# Editing a helical minibinder against killer plasmid pGKl-2 protein 5

Target sequence: MIYDKIDTKLIKLGKTNKFSGEEEKSITSLYYEDESFEFSFKNKYVKITKIETNAYGKKFVTIKSKLYADIVEKVAKELDAVSPILSDGSFRATINDATSFSKDVGEYSFYACVSLYFPSIYKDTEKTTLQVYLKEVVVTKIIKNNLEVEFDKLSLAI

Starting binder sequence: SFQERQRLLKRMERQVDQIDDRINDKLGPYDSQLRETYQLEDQLQQLMQTFFQYDAKVNAGDRSVTIGQLEQLEQQLDQLERQVDRFERRIAQQ

Predicted starting complex, target first:
Amino acid sequence: MIYDKIDTKLIKLGKTNKFSGEEEKSITSLYYEDESFEFSFKNKYVKITKIETNAYGKKFVTIKSKLYADIVEKVAKELDAVSPILSDGSFRATINDATSFSKDVGEYSFYACVSLYFPSIYKDTEKTTLQVYLKEVVVTKIIKNNLEVEFDKLSLAI
Amino acid sequence: SFQERQRLLKRMERQVDQIDDRINDKLGPYDSQLRETYQLEDQLQQLMQTFFQYDAKVNAGDRSVTIGQLEQLEQQLDQLERQVDRFERRIAQQ
């Protein structure tokens, strides 16, 4: 269920699974009451960086939105997790096979209306980390200027 | 012309991006000024709705969006940018 506001008292911890051979590392499922933990402001536009890939091959985006950052930070604080908010006020969200896009964005940044999904927390000996996923992405406008500028710079450098 | 309207839209896209970055990046994550930050964000969201509507119509070949309407939107973005400037100056002095 997607909510406009989060009541942190309704966040529930589910099953904890430990990593094979790494007993100090675990993942605990998250729920909002008895449902999957999803959140959306619905009709709020956010700027999203181009889709990137981390060192482990997982795709992610960076989201610049104070409204969503405040929600994500509130959830992380309730779960005693490290802040997911980067120094510029943005945060990252993971893309997986369940993430839906209304159109192909390629390698461009874009504006969209989104919903987030918080499937779990990850724990090791040092920290708790909130898992933040993109659930649904309704693309409003693709920003193509960055690729054109970088291409023009490369052409001039040759 | 179509090209003139596209040029204005691209200029305003950059302006929206800059205002969006300033509201969302440098204004403190959870301090006593969150109320004003949310008010600035709400104003930006209203102008973005108009901007995306005009952008979609112009790119679809709809001629009903005039240069004057685009210039009016740019003036509203300029006014919002001045409000962000004043807010940033107040924060920097605290």

The target was the uncharacterized killer plasmid pGKl-2 protein 5 of Kluyveromyces lactis, and the binder was a 94-residue minibinder. All structures and outcomes here were computed rather than measured, by predicting each complex and assessing its interface.

The site was rich in lysines, including K44, K47, K64, K66 and K141, while Y45, L67 and Y111 offered nonpolar surface. On binder helix 1, D17 and D21 formed salt bridges with target K47, and N24 lay against target K64, S65 and K66. On binder helix 2, Y38 and E41 touched target L67, while M48 and F52 covered target Y45 and Y111.

Each step was made on the template, meaning the best design so far, and judged against it.

## Step 1: D25H/P29L/Y30I

D25H/P29L/Y30I made predicted binding far weaker. Binder D25 had sat near the like-charged target D88, while binder loop residues P29 and Y30 had grazed target K66. The variant could not be placed reliably on the target, so contacts offered no explanation.

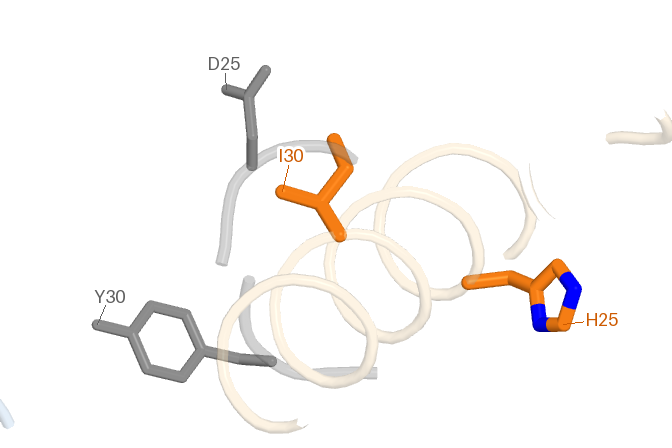
Y30I and D25H, with the old binder overlaid on the new pose, old side chains gray and new ones orange; target residues, blue in close-ups, were too distant to draw. Throughout, dashed lines are the polar contacts of just the one model drawn; only those that persist from model to model count as bonds in the text.

## Step 2: P29R/T37A

P29R/T37A came out behind in the prediction. The loop arginine hydrogen-bonded to the backbone of target S87, but alanine on helix 2 lost the threonine's contact with target K66. That loss may have outweighed the new bond.

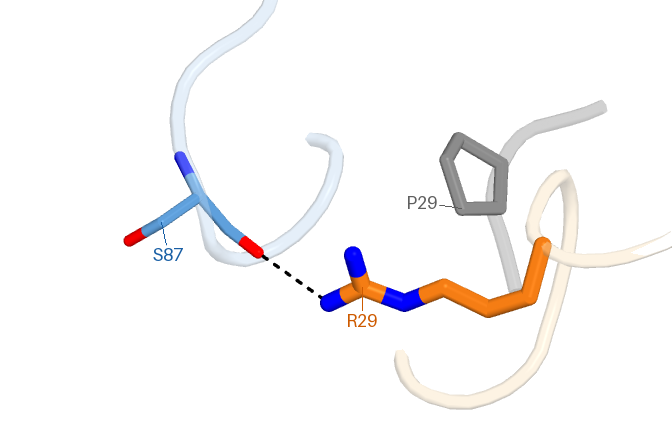
P29R beside target S87, with the old binder overlaid on the new pose.

## Step 3: E13M/N24Y/F52I

The E13M/N24Y/F52I variant was predicted to bind more weakly. Binder M13 added contact with target Y111, and binder Y24 traded a backbone hydrogen bond at target K66 for bonds to D88, G89 and S90. Binder I52 lost the phenylalanine's contacts with target Y111 and K141, and the binder shifted. Removing that broad ring was a plausible cost.

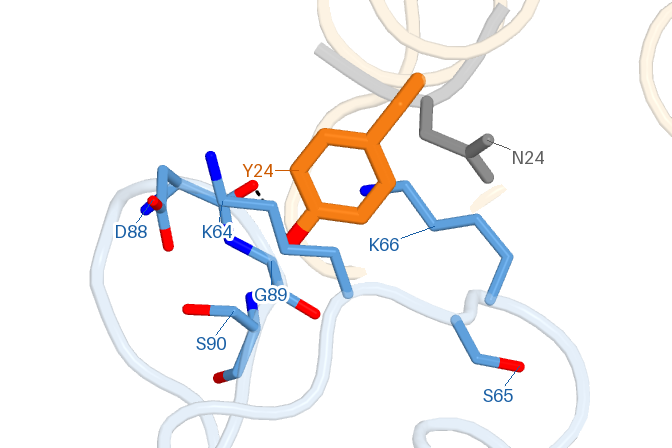
N24Y near target K64, K66, D88 and S90, with the old binder overlaid on the new pose.

## Step 4: I23Q/Y30K

I23Q/Y30K was far inferior by the score. Binder position 23 made no lasting target contact in either form, and binder K30 lost the tyrosine's light touch on target K66. The binder nevertheless docked differently, perhaps because the replaced side chains had supported its own fold.

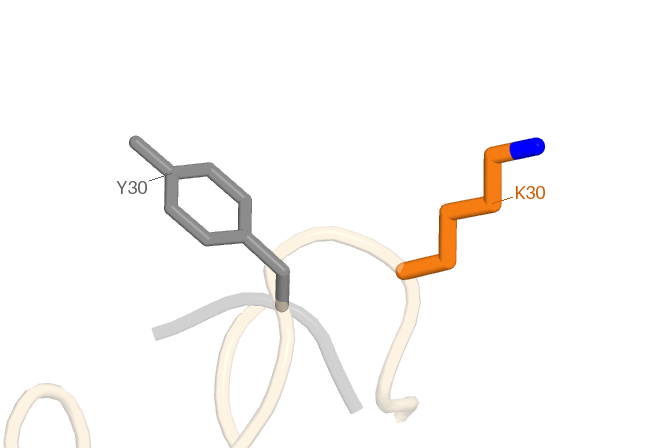
Y30K, with the old binder overlaid on the new pose and no target residue in range.

## Step 5: E13V/N24W/D55Q

With E13V/N24W/D55Q, predicted binding was probably weaker. Binder W24 reached target G89 and S90 but lost the hydrogen bond to target K66, while neutral binder Q55 gave up the salt bridge to target K141. The binder shifted, and its Y38 and E41 left target L67.

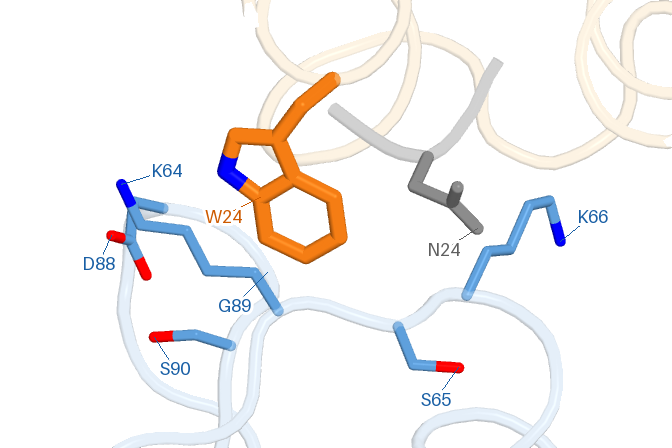
N24W among target K64, S65, K66, D88, G89 and S90.

## Step 6: E13F/P29E/Q45Y

E13F/P29E/Q45Y fell behind the template in the prediction. Binder F13 spread across target Y111, K141, I143 and V149, while binder E29 found no partner. The new tyrosine hydrogen-bonded to target S65 but lost the glutamine's bond to the backbone of target Y45. Accommodating the larger rings may have caused the accompanying shift in pose.

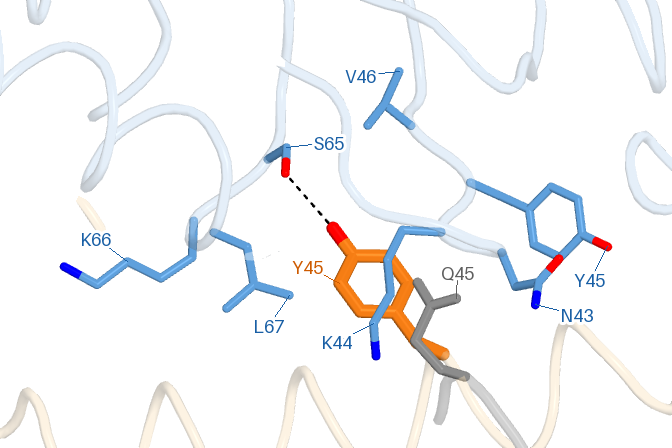
Binder Q45Y near target K44, Y45, S65 and L67.

## Step 7: Q49H

Q49H made predicted binding stronger. On helix 2, the glutamine had only brushed target Y45, whereas histidine both rested against it and hydrogen-bonded to it. A compact ring with polar nitrogens plausibly suited a tyrosine, which is also both aromatic and polar. Since the edit came alone, the gain could be assigned to it, and Q49H entered the template.

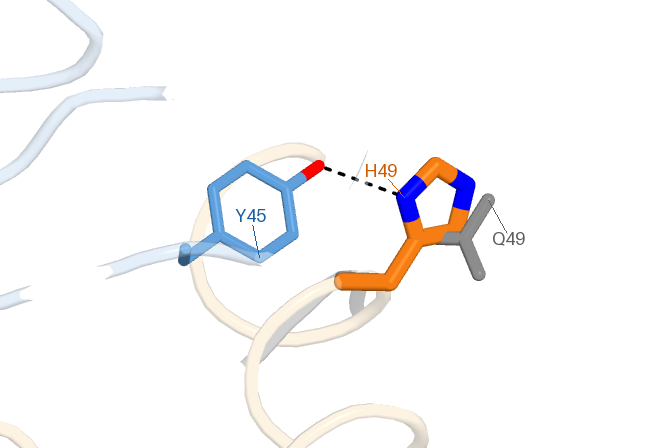
Q49H beside target Y45.

## Step 8: V16L/Y38Q

V16L/Y38Q was inferior by the score. Binder Y38 had lain against target L67 and hydrogen-bonded to target D70, but glutamine kept only a faint contact with the latter. Binder L16 lost the valine's marginal contact with target Y111. Reduced coverage of target L67 was one possible cause.

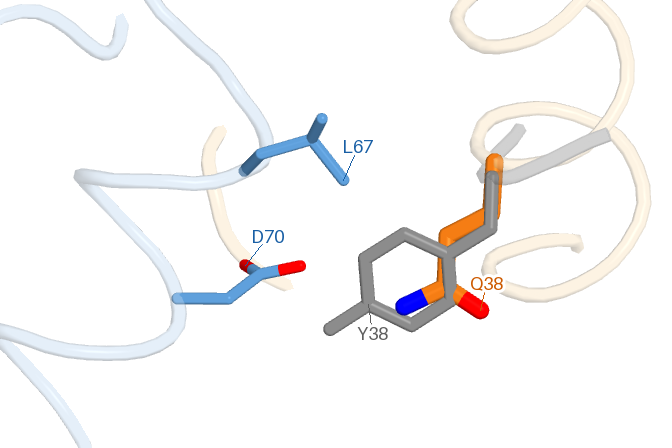
Y38Q beside target L67 and D70.

## Step 9: T37D/Q45S

Predicted binding was weaker after T37D/Q45S. Binder D37 gained a salt bridge with target K66. Binder S45 hydrogen-bonded to target K44 but lost the glutamine's packing and backbone bond at target Y45, probably for lack of reach. A new charge pair was thus no guarantee of a net gain.

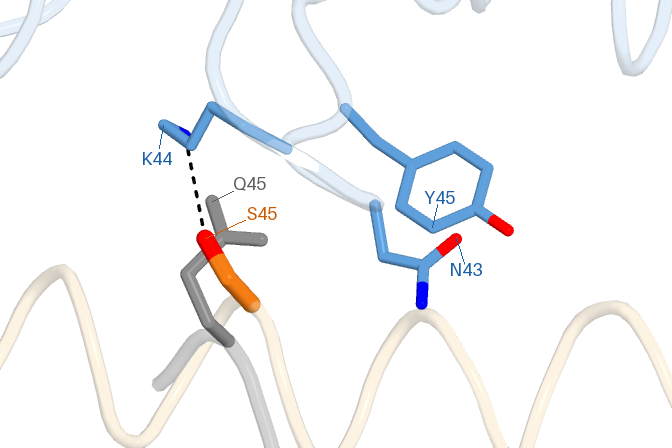
Q45S near target N43, K44 and Y45.

## Step 10: K10Q/Q15L/T37L

K10Q/Q15L/T37L came out far behind in the prediction. Binder Q10 lost a hydrogen bond to the backbone of target K144, binder L37 lost contact with target K66, and binder position 15 stayed off the interface. As the binder shifted, its D17 also lost the salt bridge to target K47, so the disruption extended beyond the edited positions.

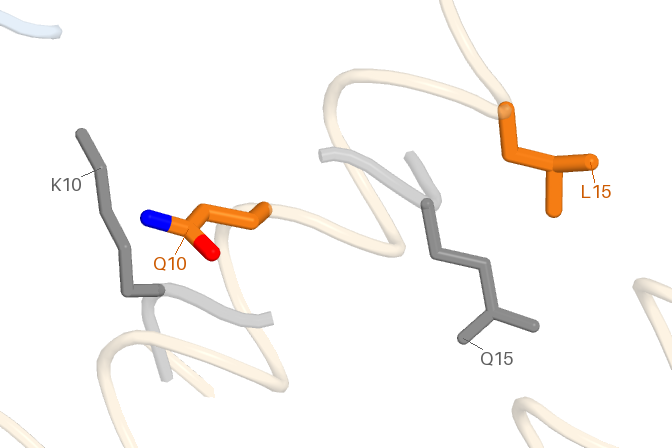
K10Q and Q15L, with the old binder overlaid on the new pose and no target residue in range.

## Step 11: Q15L/L34M/T37A

The Q15L/L34M/T37A variant was predicted to bind far more weakly. Binder M34 touched target K66, but binder A37 did not, and another shift separated binder D17 from target K47. This step and the previous one shared Q15L and the removal of binder T37, leaving either as a possible cause.

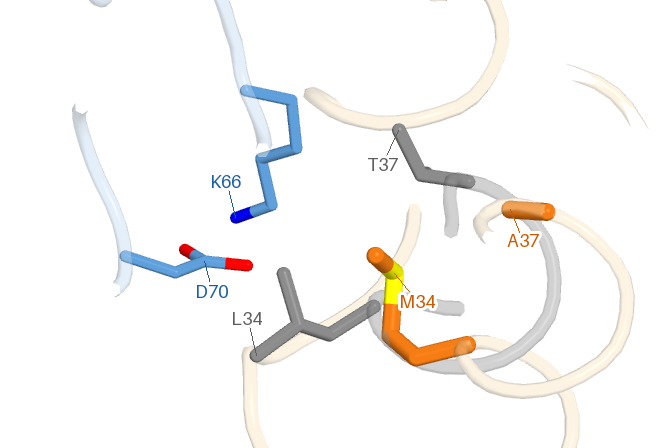
L34M and T37A near target K66 and D70.

## Step 12: K10Q/D20N/N24F

K10Q/D20N/N24F came out ahead in the prediction. Binder F24 gave up a backbone hydrogen bond but spread across target K64 to K66 and D88 to S90, and binder N20 hydrogen-bonded to target Y111. Binder Q10 again lost the bond to target K144.

Lysine's hydrocarbon stem can support an aromatic ring, which may have helped. However, tyrosine and tryptophan at binder position 24 had brought no gain alongside other edits, so the ring's own contribution remained uncertain. All three edits joined Q49H in the template.

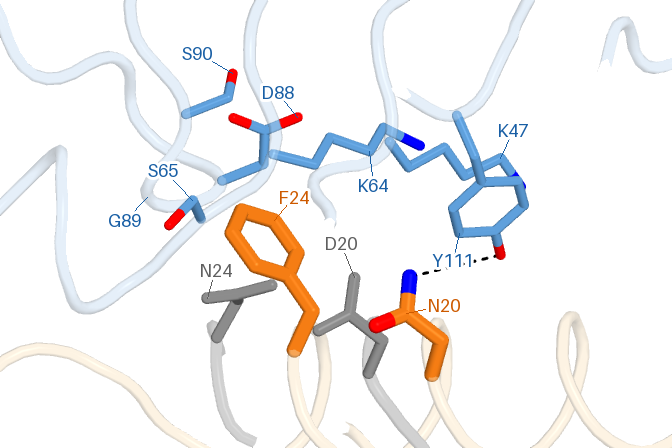
N24F and D20N near target K47, K64, S65, D88 and Y111.

## Step 13: Y38R

Y38R left predicted binding about the same and was not kept. Arginine lost the hydrogen bond to target D70 but still lay against target L67. Set beside the glutamine of step 8, this suggested that packing here mattered more than the hydrogen bond.

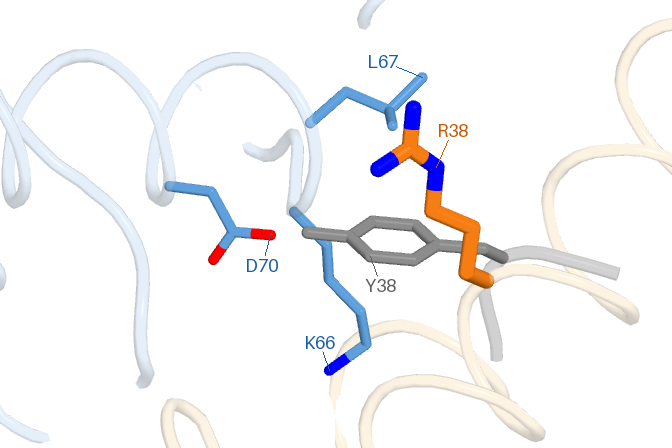
Y38R near target K66, L67 and D70.

## Step 14: D17W/G28D

D17W/G28D proved far inferior by the score. Tryptophan touched a broad target patch including K47, Y111 and I143, but sacrificed the aspartate's salt bridge to K47 and hydrogen bond to Y111. Binder D28 made no lasting contact. Either the lost charge pair or the loss of a flexible loop glycine could have been responsible.

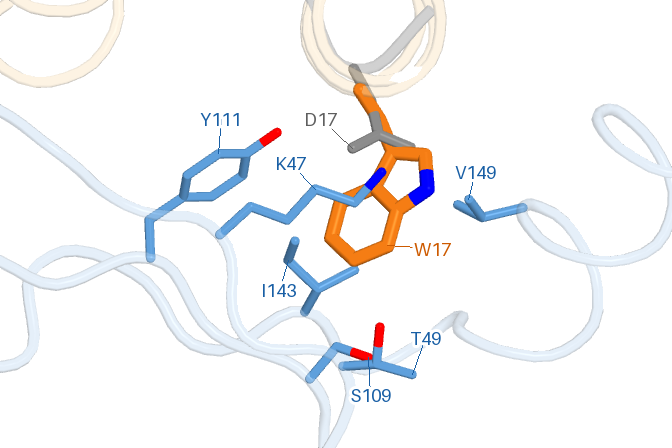
D17W among target K47, S109, Y111, I143 and V149.

## Step 15: L34K/R82Q/I91V

L34K/R82Q/I91V finished roughly level in the prediction, so the template stood. Binder K34 touched target K66 and formed a salt bridge with target D70, while the helix 3 edits stayed off the interface. Binder N20 lost its bond to target Y111, possibly offsetting the gain.

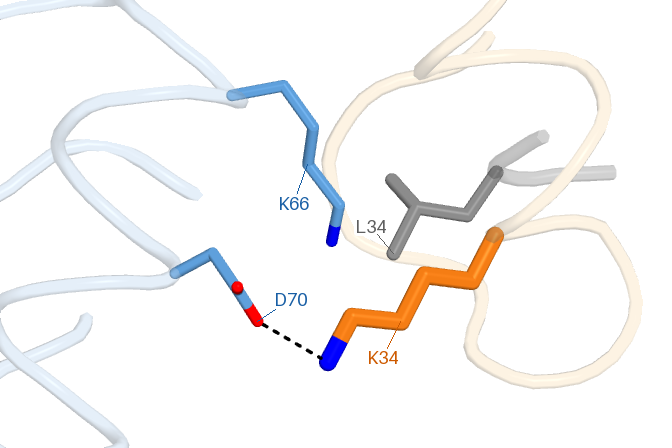
L34K beside target K66 and D70.

## Step 16: V16T

V16T made no clear difference to predicted binding and was not carried forward. Valine and the similarly sized threonine both merely skimmed target Y111, so the added hydroxyl apparently had little to act on.

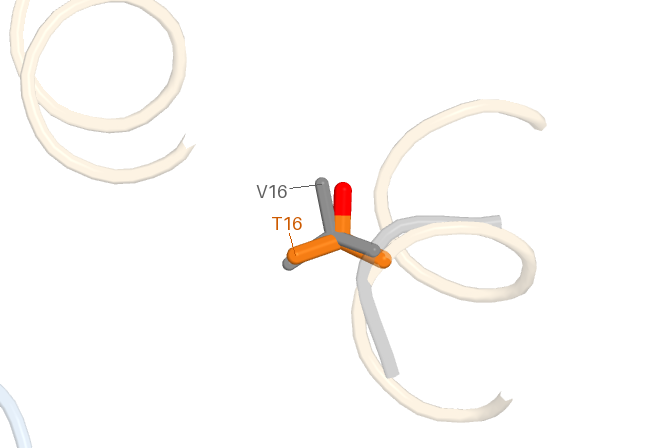
V16T, with no target residue near enough to draw.

## Step 17: D17W/E41L/F52S

Predicted binding was far weaker with D17W/E41L/F52S. These edits replaced the binder side chains that had paired with target K47, touched target L67 and covered target Y45 and Y111, respectively. No reliable pose emerged, and their separate costs could not be distinguished.

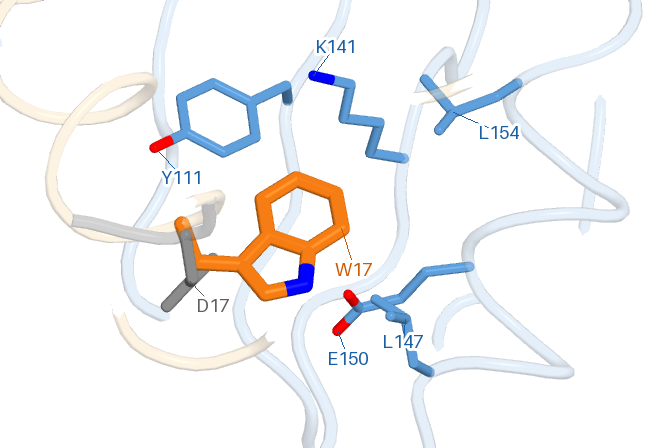
D17W near target Y111, K141, L147, E150 and L154, with the old binder overlaid on the new pose.

## Step 18: R14H

The R14H variant was predicted to bind about as tightly as the template, which was retained. On helix 1, the arginine had no regular target partner and histidine only grazed target N146, consistent with a peripheral position.

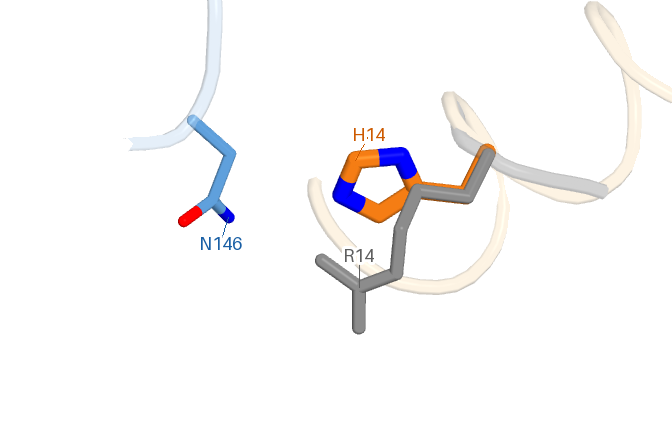
R14H beside target N146.

## Step 19: L34E/R82Q

L34E/R82Q was superior by the score, and both edits were kept. Neither position made lasting target contact before or after, so direct contacts did not explain the gain. Elsewhere, binder E41 gained a hydrogen bond to target S65 and binder Y38 reached target K66, while binder F24 left target D88 and G89. Both edits made the binder more negative, which may have suited the lysine-rich site.

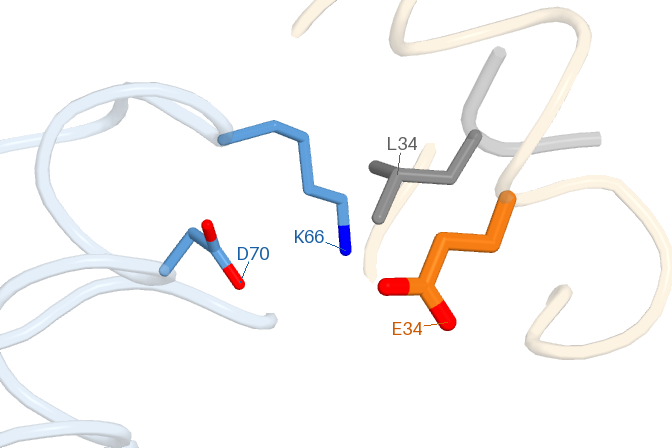
L34E near target K66 and D70.

## The final design: K10Q/D20N/N24F/L34E/Q49H/R82Q

Final binder sequence: SFQERQRLLQRMERQVDQINDRIFDKLGPYDSQERETYQLEDQLQQLMHTFFQYDAKVNAGDRSVTIGQLEQLEQQLDQLEQQVDRFERRIAQQ

The design from step 19 was the best overall. It was predicted to bind far more tightly than the starting binder, and its interface was modelled with confidence.

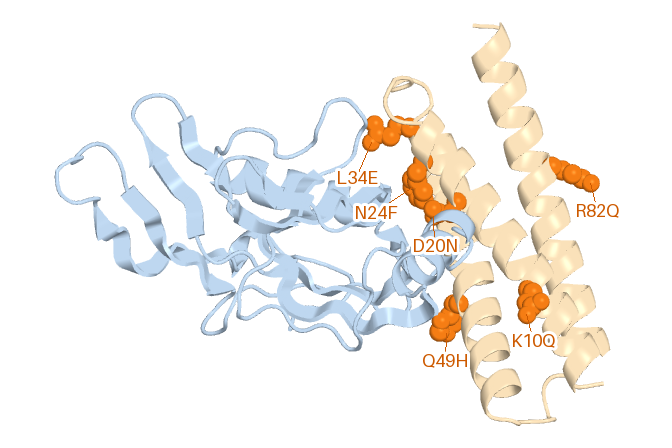
The whole final complex, with the target pale blue, the binder pale orange and side chains that differ from the start as orange spheres.

## What the predictions favored

On binder helix 1, the predictions favored acidic side chains facing target lysines. In the final model, binder E13 paired with target K141, binder D17 and D21 with target K47, and binder D25 with target K64. Among them sat a neutral binder N20 against target Y111 and an aromatic binder F24 against target K64 and S65, although these were only adopted together.

On helix 2, the favored design placed nonpolar binder M48 and F52 over target Y45 and Y111, with binder D55 pairing with target K141. Binder H49, offering target Y45 both a ring and a hydrogen bond, was the only gain traced to a single edit. Binder Q45 supplied an amide long enough to reach the target backbone, while binder T37, E41 and a long side chain at position 38 covered target K66 and L67.

The predictions disfavored every variant that replaced binder D17, T37, Q45 or F52, or altered the binder loop from G28 to Y30, though those edits always came with others. They argued against trading established salt bridges and aromatic packing for extra bulk elsewhere, and for preserving that core while improving the fit at its edges.